The target is a DJ-1/PfpI domain-containing protein from Lentisphaerota.

Target sequence, possibly one domain of the protein: MAKKIVIILAEGFEEIEALAPADILRRLGFEVILAGLVSDKVRGSHGITVSADCLLSSVKIIETDLLMLPGGMPGSVNLRNSNDLMGLLKDASNAGKFIAAICAAPIALGRAGLIKGKKVTAYPGFEDKLEGATYTGDRIERDGNIITAKGAGVSFEFAAEIASALGKKNEMEELCRGMFIKQ

Starting minibinder: SELADELLKALAAAKSVDEVIDVIAGYAAGGANEAFRVKAKKSLGELKGVLDDPAVKKAQERLNKSIDKEQRLRFDLALVDFFEMLDKVEAELQ

All structures and outcomes here are model predictions, and none has been checked by experiment.

What happens when the starting binder receives G30Q/Q60F/N64L? The variant ranks far lower, and the model cannot place it reliably on the target. In the starting design, binder Q60 rests against target M73 and P74, while N64, also in helix 4, hydrogen-bonds to the target's S45, H46 and M73. G30, in helix 2, has no lasting contact. Leucine cannot make asparagine's side-chain hydrogen bonds, which may matter, but the three edits cannot be judged separately.

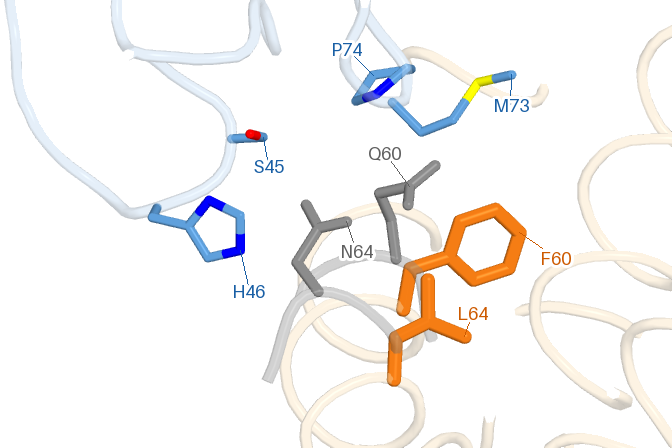
Binder edits Q60F/N64L, laid onto the earlier pose near target S45, H46, M73 and P74, with old side chains gray, new ones orange and target residues blue. In every panel, a dashed line is a polar contact in that particular model; only those that persist from model to model count as bonds in the text.

How does D81K, in the binder's helix 5, compare with the starting design? Predicted affinity decreases sharply. Binder D81 forms a salt bridge with target K129, whereas the lysine hardly reaches that residue. Binder Q60 and N64 also lose contacts with target M73. The likely cause is that an attraction between opposite charges has become a repulsion.

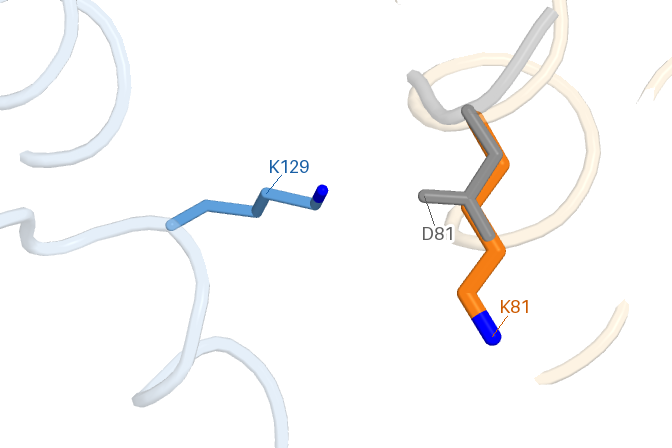
Binder edit D81K beside target K129.

What does F83T do, a little further along the same helix? It is predicted to weaken binding greatly. The binder's phenylalanine lies against target V77 and N81, and threonine only grazes them. Binder N64 gains contact with target H46 but loses its hydrogen bond to the M73 backbone, and binder V80 leaves target R80. Threonine is probably too small to cover the surface that the ring does.

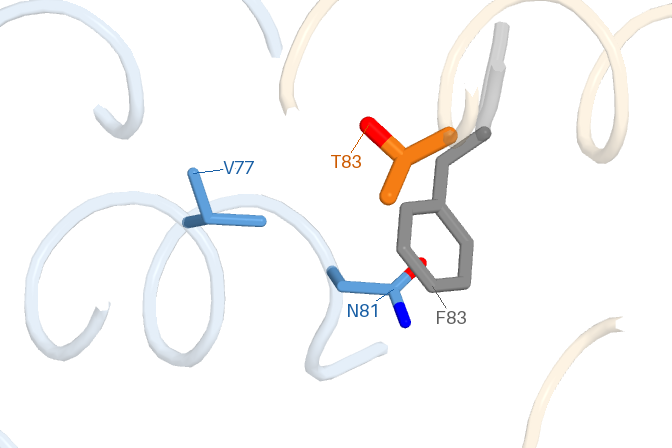
Binder edit F83T with target V77 and N81.

How does the binder fare with L73S, also in helix 5? It is far less likely to bind, by the model, which finds no dependable pose. Binder L73 sits against G125 and F126 in a target loop. Glycine leaves the backbone accessible and phenylalanine offers a nonpolar face, so a short, polar serine presumably gives up useful hydrophobic packing.

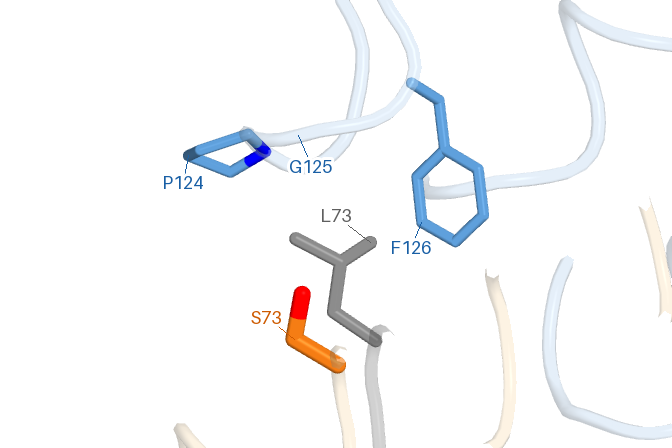
Binder edit L73S next to target P124, G125 and F126.

Where does N64S rank on its own? It ranks far below the starting design, with no reliable placement on the target. The side chain of binder N64 hydrogen-bonds to the backbone of target S45 and M73, and its own backbone bonds to H46. Serine is polar too, but it probably lacks the reach and geometry with which the amide links these target loops.

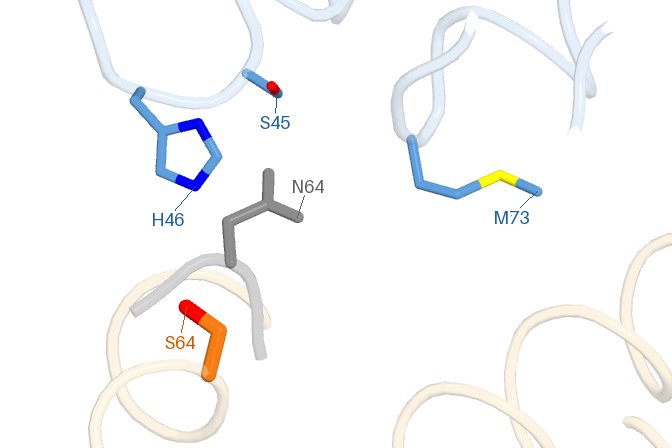
Binder edit N64S, laid onto the earlier pose near target S45, H46 and M73.

What is the effect of K65R, at the next position in helix 4? Predicted affinity increases, and this variant replaces the starting design as the incumbent. Binder K65 has no persistent target contact, while the arginine comes close to target R43. Like charges would ordinarily repel, so the contacts do not account for the gain.

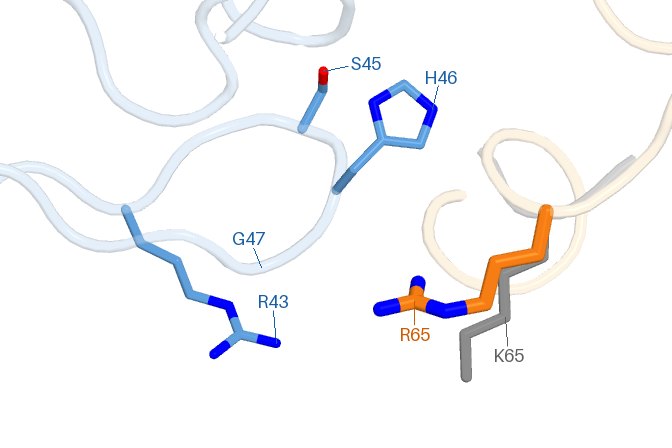
Binder edit K65R with target R43, S45, H46 and G47.

With K65R in place, what comes of N64Y? The variant is expected to be a much weaker binder than the incumbent. Tyrosine keeps none of the asparagine's contacts with target S45, H46 and M73. Binder Q60 also separates from target M73, and binder R72 loses a hydrogen bond to target Y123. As with serine, the result suggests that the site depends on the particular size and shape of asparagine.

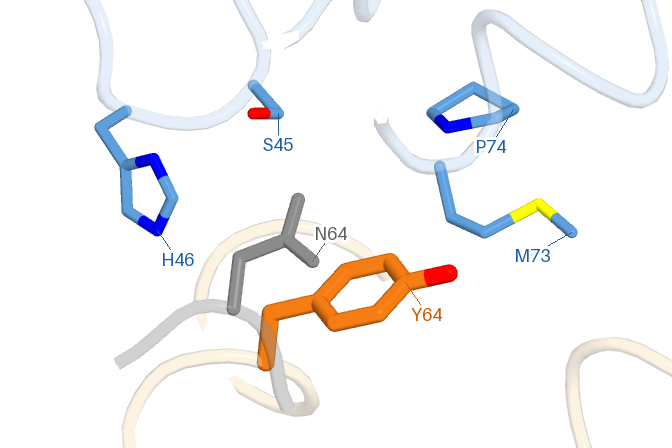
Binder edit N64Y near target S45, H46, M73 and P74.

How does L51W, in the binder's helix 3, compare with the incumbent? It ranks far lower. Leucine touches target P74, and tryptophan touches both P74 and V77. However, binder Q60 loses its contact with target M73, and binder N64 loses its hydrogen bonds to H46 and M73. The large ring may push helix 4 out of position, at a cost that the extra packing does not repay.

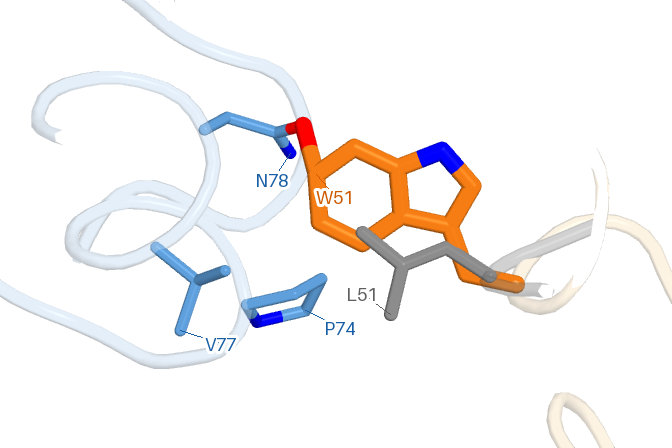
Binder edit L51W with target P74, V77 and N78.

What follows from E2S/D53M/I67R, all in binder loops? The combination is predicted to strengthen binding, and all three edits join K65R in the new incumbent. None of these positions holds a steady target contact before or after. Elsewhere, binder D87 gains a salt bridge with target R80, while Q60 and N64 lose contacts with target M73 and R72 loses its bond to target Y123. The effect appears indirect, and no single edit can be credited.

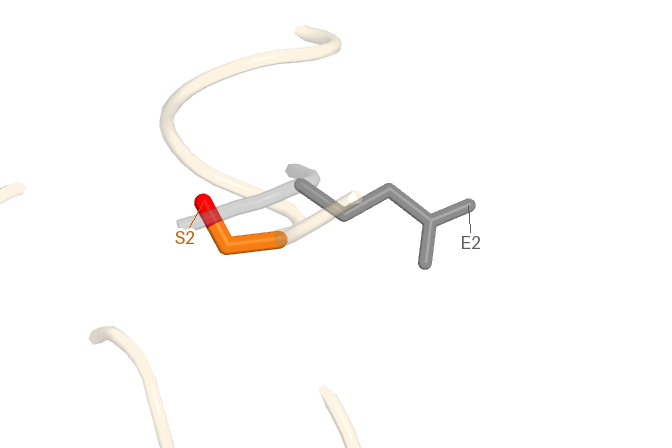
Binder edit E2S, with no target residue close enough to be drawn.

How does L73E perform on this background? The variant is less likely to bind than the incumbent, by the model. Where the binder's leucine covers target G125 and F126, glutamate only brushes G125. Binder E61 picks up a salt bridge with target R43, evidently not enough to compensate. A charged group seems poorly suited to this nonpolar patch.

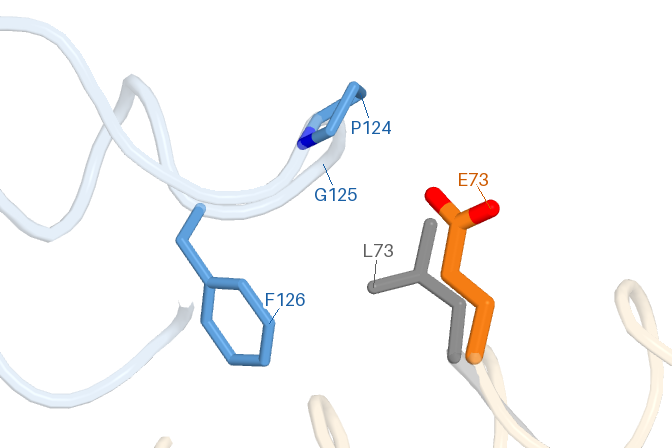
Binder edit L73E beside target P124, G125 and F126.

What about K58R, in the binder's helix 4? Predicted affinity is essentially unchanged, and the incumbent stays. Neither lysine nor arginine stays in contact with the target here, and the charge is conserved, which fits a neutral result.

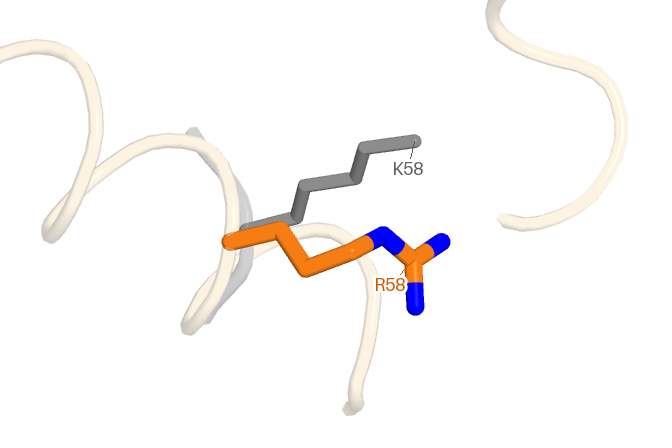
Binder edit K58R, with no target residue near enough to be shown.

What does L73F do to the binder? It is predicted to weaken binding considerably. Like leucine, phenylalanine contacts target G125 and F126, but binder D76 and L77 both lose F126, and binder L51 loses target P74. The rigid ring may hold its neighbors away from the target. Together with the serine and glutamate variants, this suggests that the position needs the right shape as well as a nonpolar side chain.

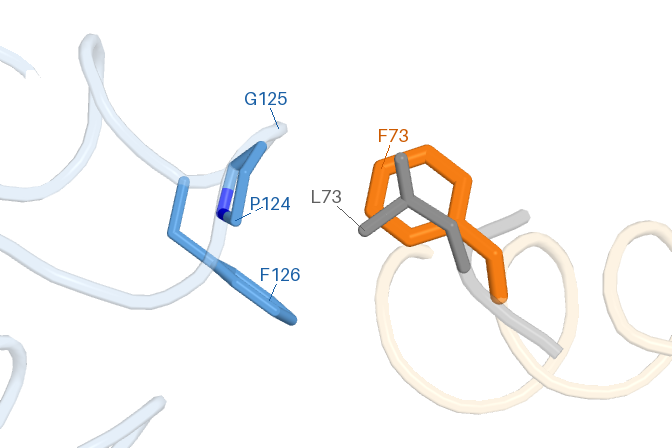
Binder edit L73F against target P124, G125 and F126.

Where does D87Y, late in helix 5, leave the design? It ranks far below the incumbent. Binder D87 forms salt bridges with target R80 and R111. Tyrosine instead hydrogen-bonds to target N81 and lies against N81 and R111, while binder E84 stops packing against target K129. These neutral contacts are apparently a poor substitute for a negative charge beside the arginines.

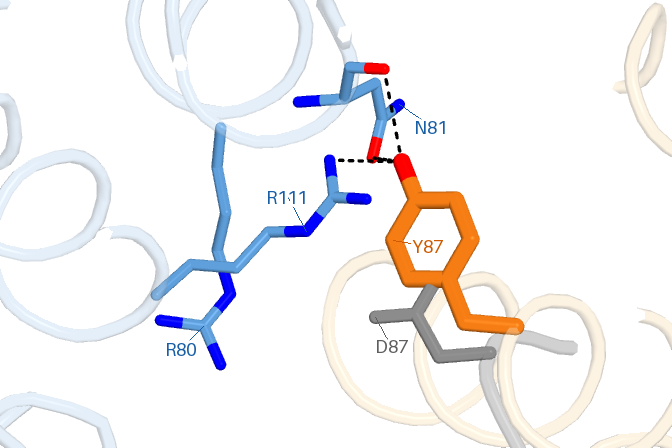
Binder edit D87Y with target R80, N81 and R111.

How does L77F, in the middle of helix 5, turn out? This variant is expected to be a much weaker binder. The binder's leucine contacts target F126 and K129, whereas phenylalanine contacts G125 and F126. The ring thus trades the lysine for the glycine, and it may fit this space less well than leucine.

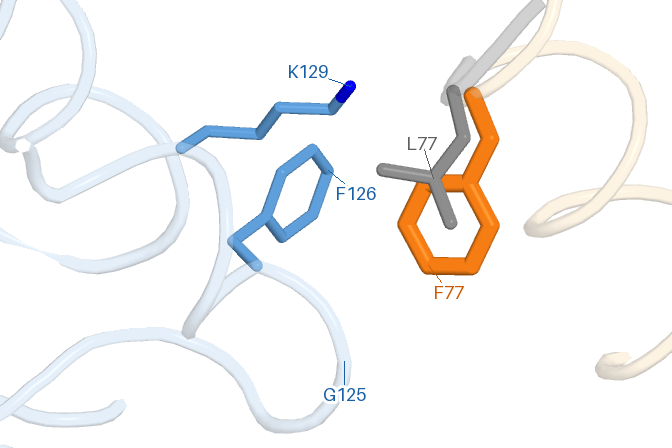
Binder edit L77F near target G125, F126 and K129.

What is the result of D76N, one residue earlier? The variant ranks higher and becomes the incumbent. Binder D76 touches target M73 and F126, and asparagine keeps only M73. Meanwhile, binder Q60 regains its contact with target M73, and N64 recovers its hydrogen bond to that residue's backbone. A neutral amide is plausibly easier than a charged carboxylate to bury against methionine.

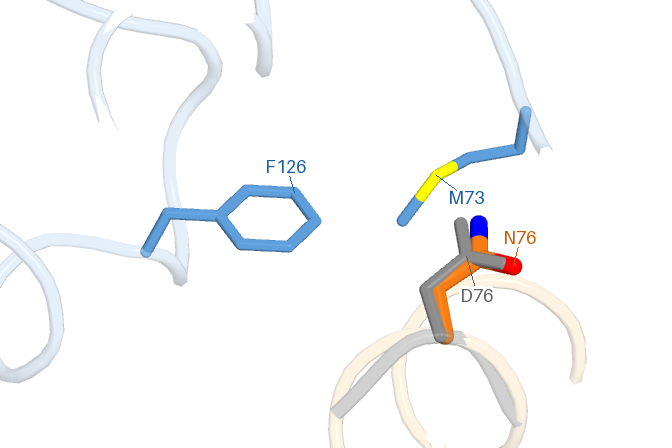
Binder edit D76N with target M73 and F126.

How does L77F fare now that D76N is present? Predicted affinity decreases, though by less than before. In this incumbent, binder L77 contacts only target F126, and the ring adds G125. Binder L73, however, leaves G125 and F126 for target Y123, which binder K69 now touches too. The phenylalanine seems to displace its neighbor, and leucine is preferred on both backgrounds.

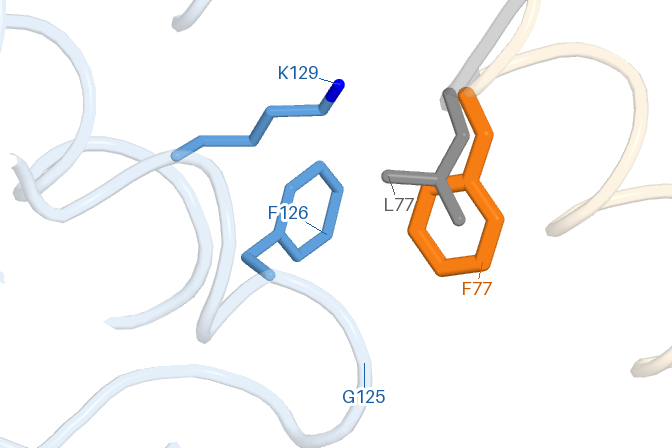
Binder edit L77F, on the D76N background, near target G125, F126 and K129.

What happens with V80Y, a turn further along helix 5? The variant is much less likely to bind, by the model. Binder V80 rests on target K129, and tyrosine keeps that contact while also reaching target I107. The contacts alone do not explain the drop, though the larger side chain may crowd the site or bury its hydroxyl without a partner.

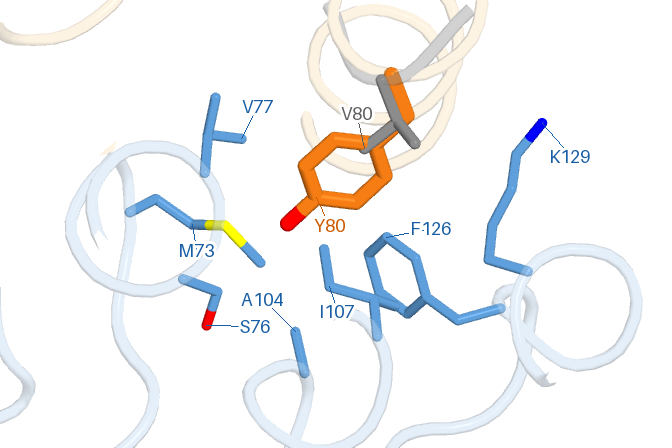
Binder edit V80Y among target M73, S76, V77, A104, I107, F126 and K129.

How does L73I/F83Y/D87G compare with the incumbent? It ranks far lower. Binder I73 keeps target G125 but loses F126, Y83 contacts target P74 and V77 in place of V77 and N81, and G87 gives up the salt bridges to target R80 and R111. Binder E84 gains a salt bridge to R80 but stops packing on K129, and Q60 and N64 lose contacts with target M73. Losing the aspartate may contribute, as D87Y suggests, but this variant cannot separate the edits.

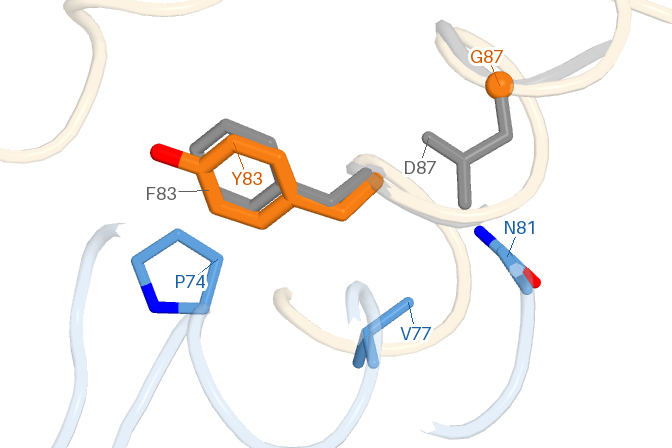
Binder edits F83Y/D87G near target P74, V77 and N81, with the old binder laid onto the new pose.

The best design overall carries E2S/D53M/K65R/I67R/D76N. It ranks far above the starting design, and the model is confident of its interface.

Final sequence: SSLADELLKALAAAKSVDEVIDVIAGYAAGGANEAFRVKAKKSLGELKGVLDMPAVKKAQERLNRSRDKEQRLRFNLALVDFFEMLDKVEAELQ

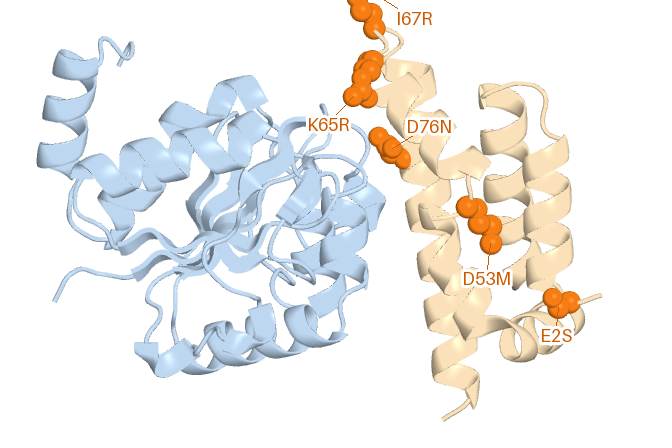
The whole final complex, with the target pale blue, the binder pale orange and the side chains that differ from the start as orange spheres.

The predictions favor a binder that meets this target mainly through helices 4 and 5. In helix 4, they favor asparagine at position 64, hydrogen-bonded to the target loops around S45, H46 and M73, with binder Q60 against target M73 and P74. Binder E61 pairs with target R43, and arginine is preferred to lysine at binder position 65 for reasons that remain unclear.

The nonpolar contacts appear to need closely matched sizes: binder L51 on target P74, L73 on target G125 and F126, L77 on target F126, V80 on target K129, and the larger F83 on target V77 and N81. Beside target M73, neutral asparagine is favored over aspartate at binder position 76. The target's positive residues call for acidic partners, with binder D81 and E84 facing K129 and binder D87 facing R80 and R111.

The predictions argue against aromatic rings at binder positions 51, 64, 73, 77 and 80, even where they add contacts. They also disfavor serine at 64, serine or glutamate at 73, a small side chain such as threonine at 83, and reversing or removing the negative charges at 81 and 87, respectively.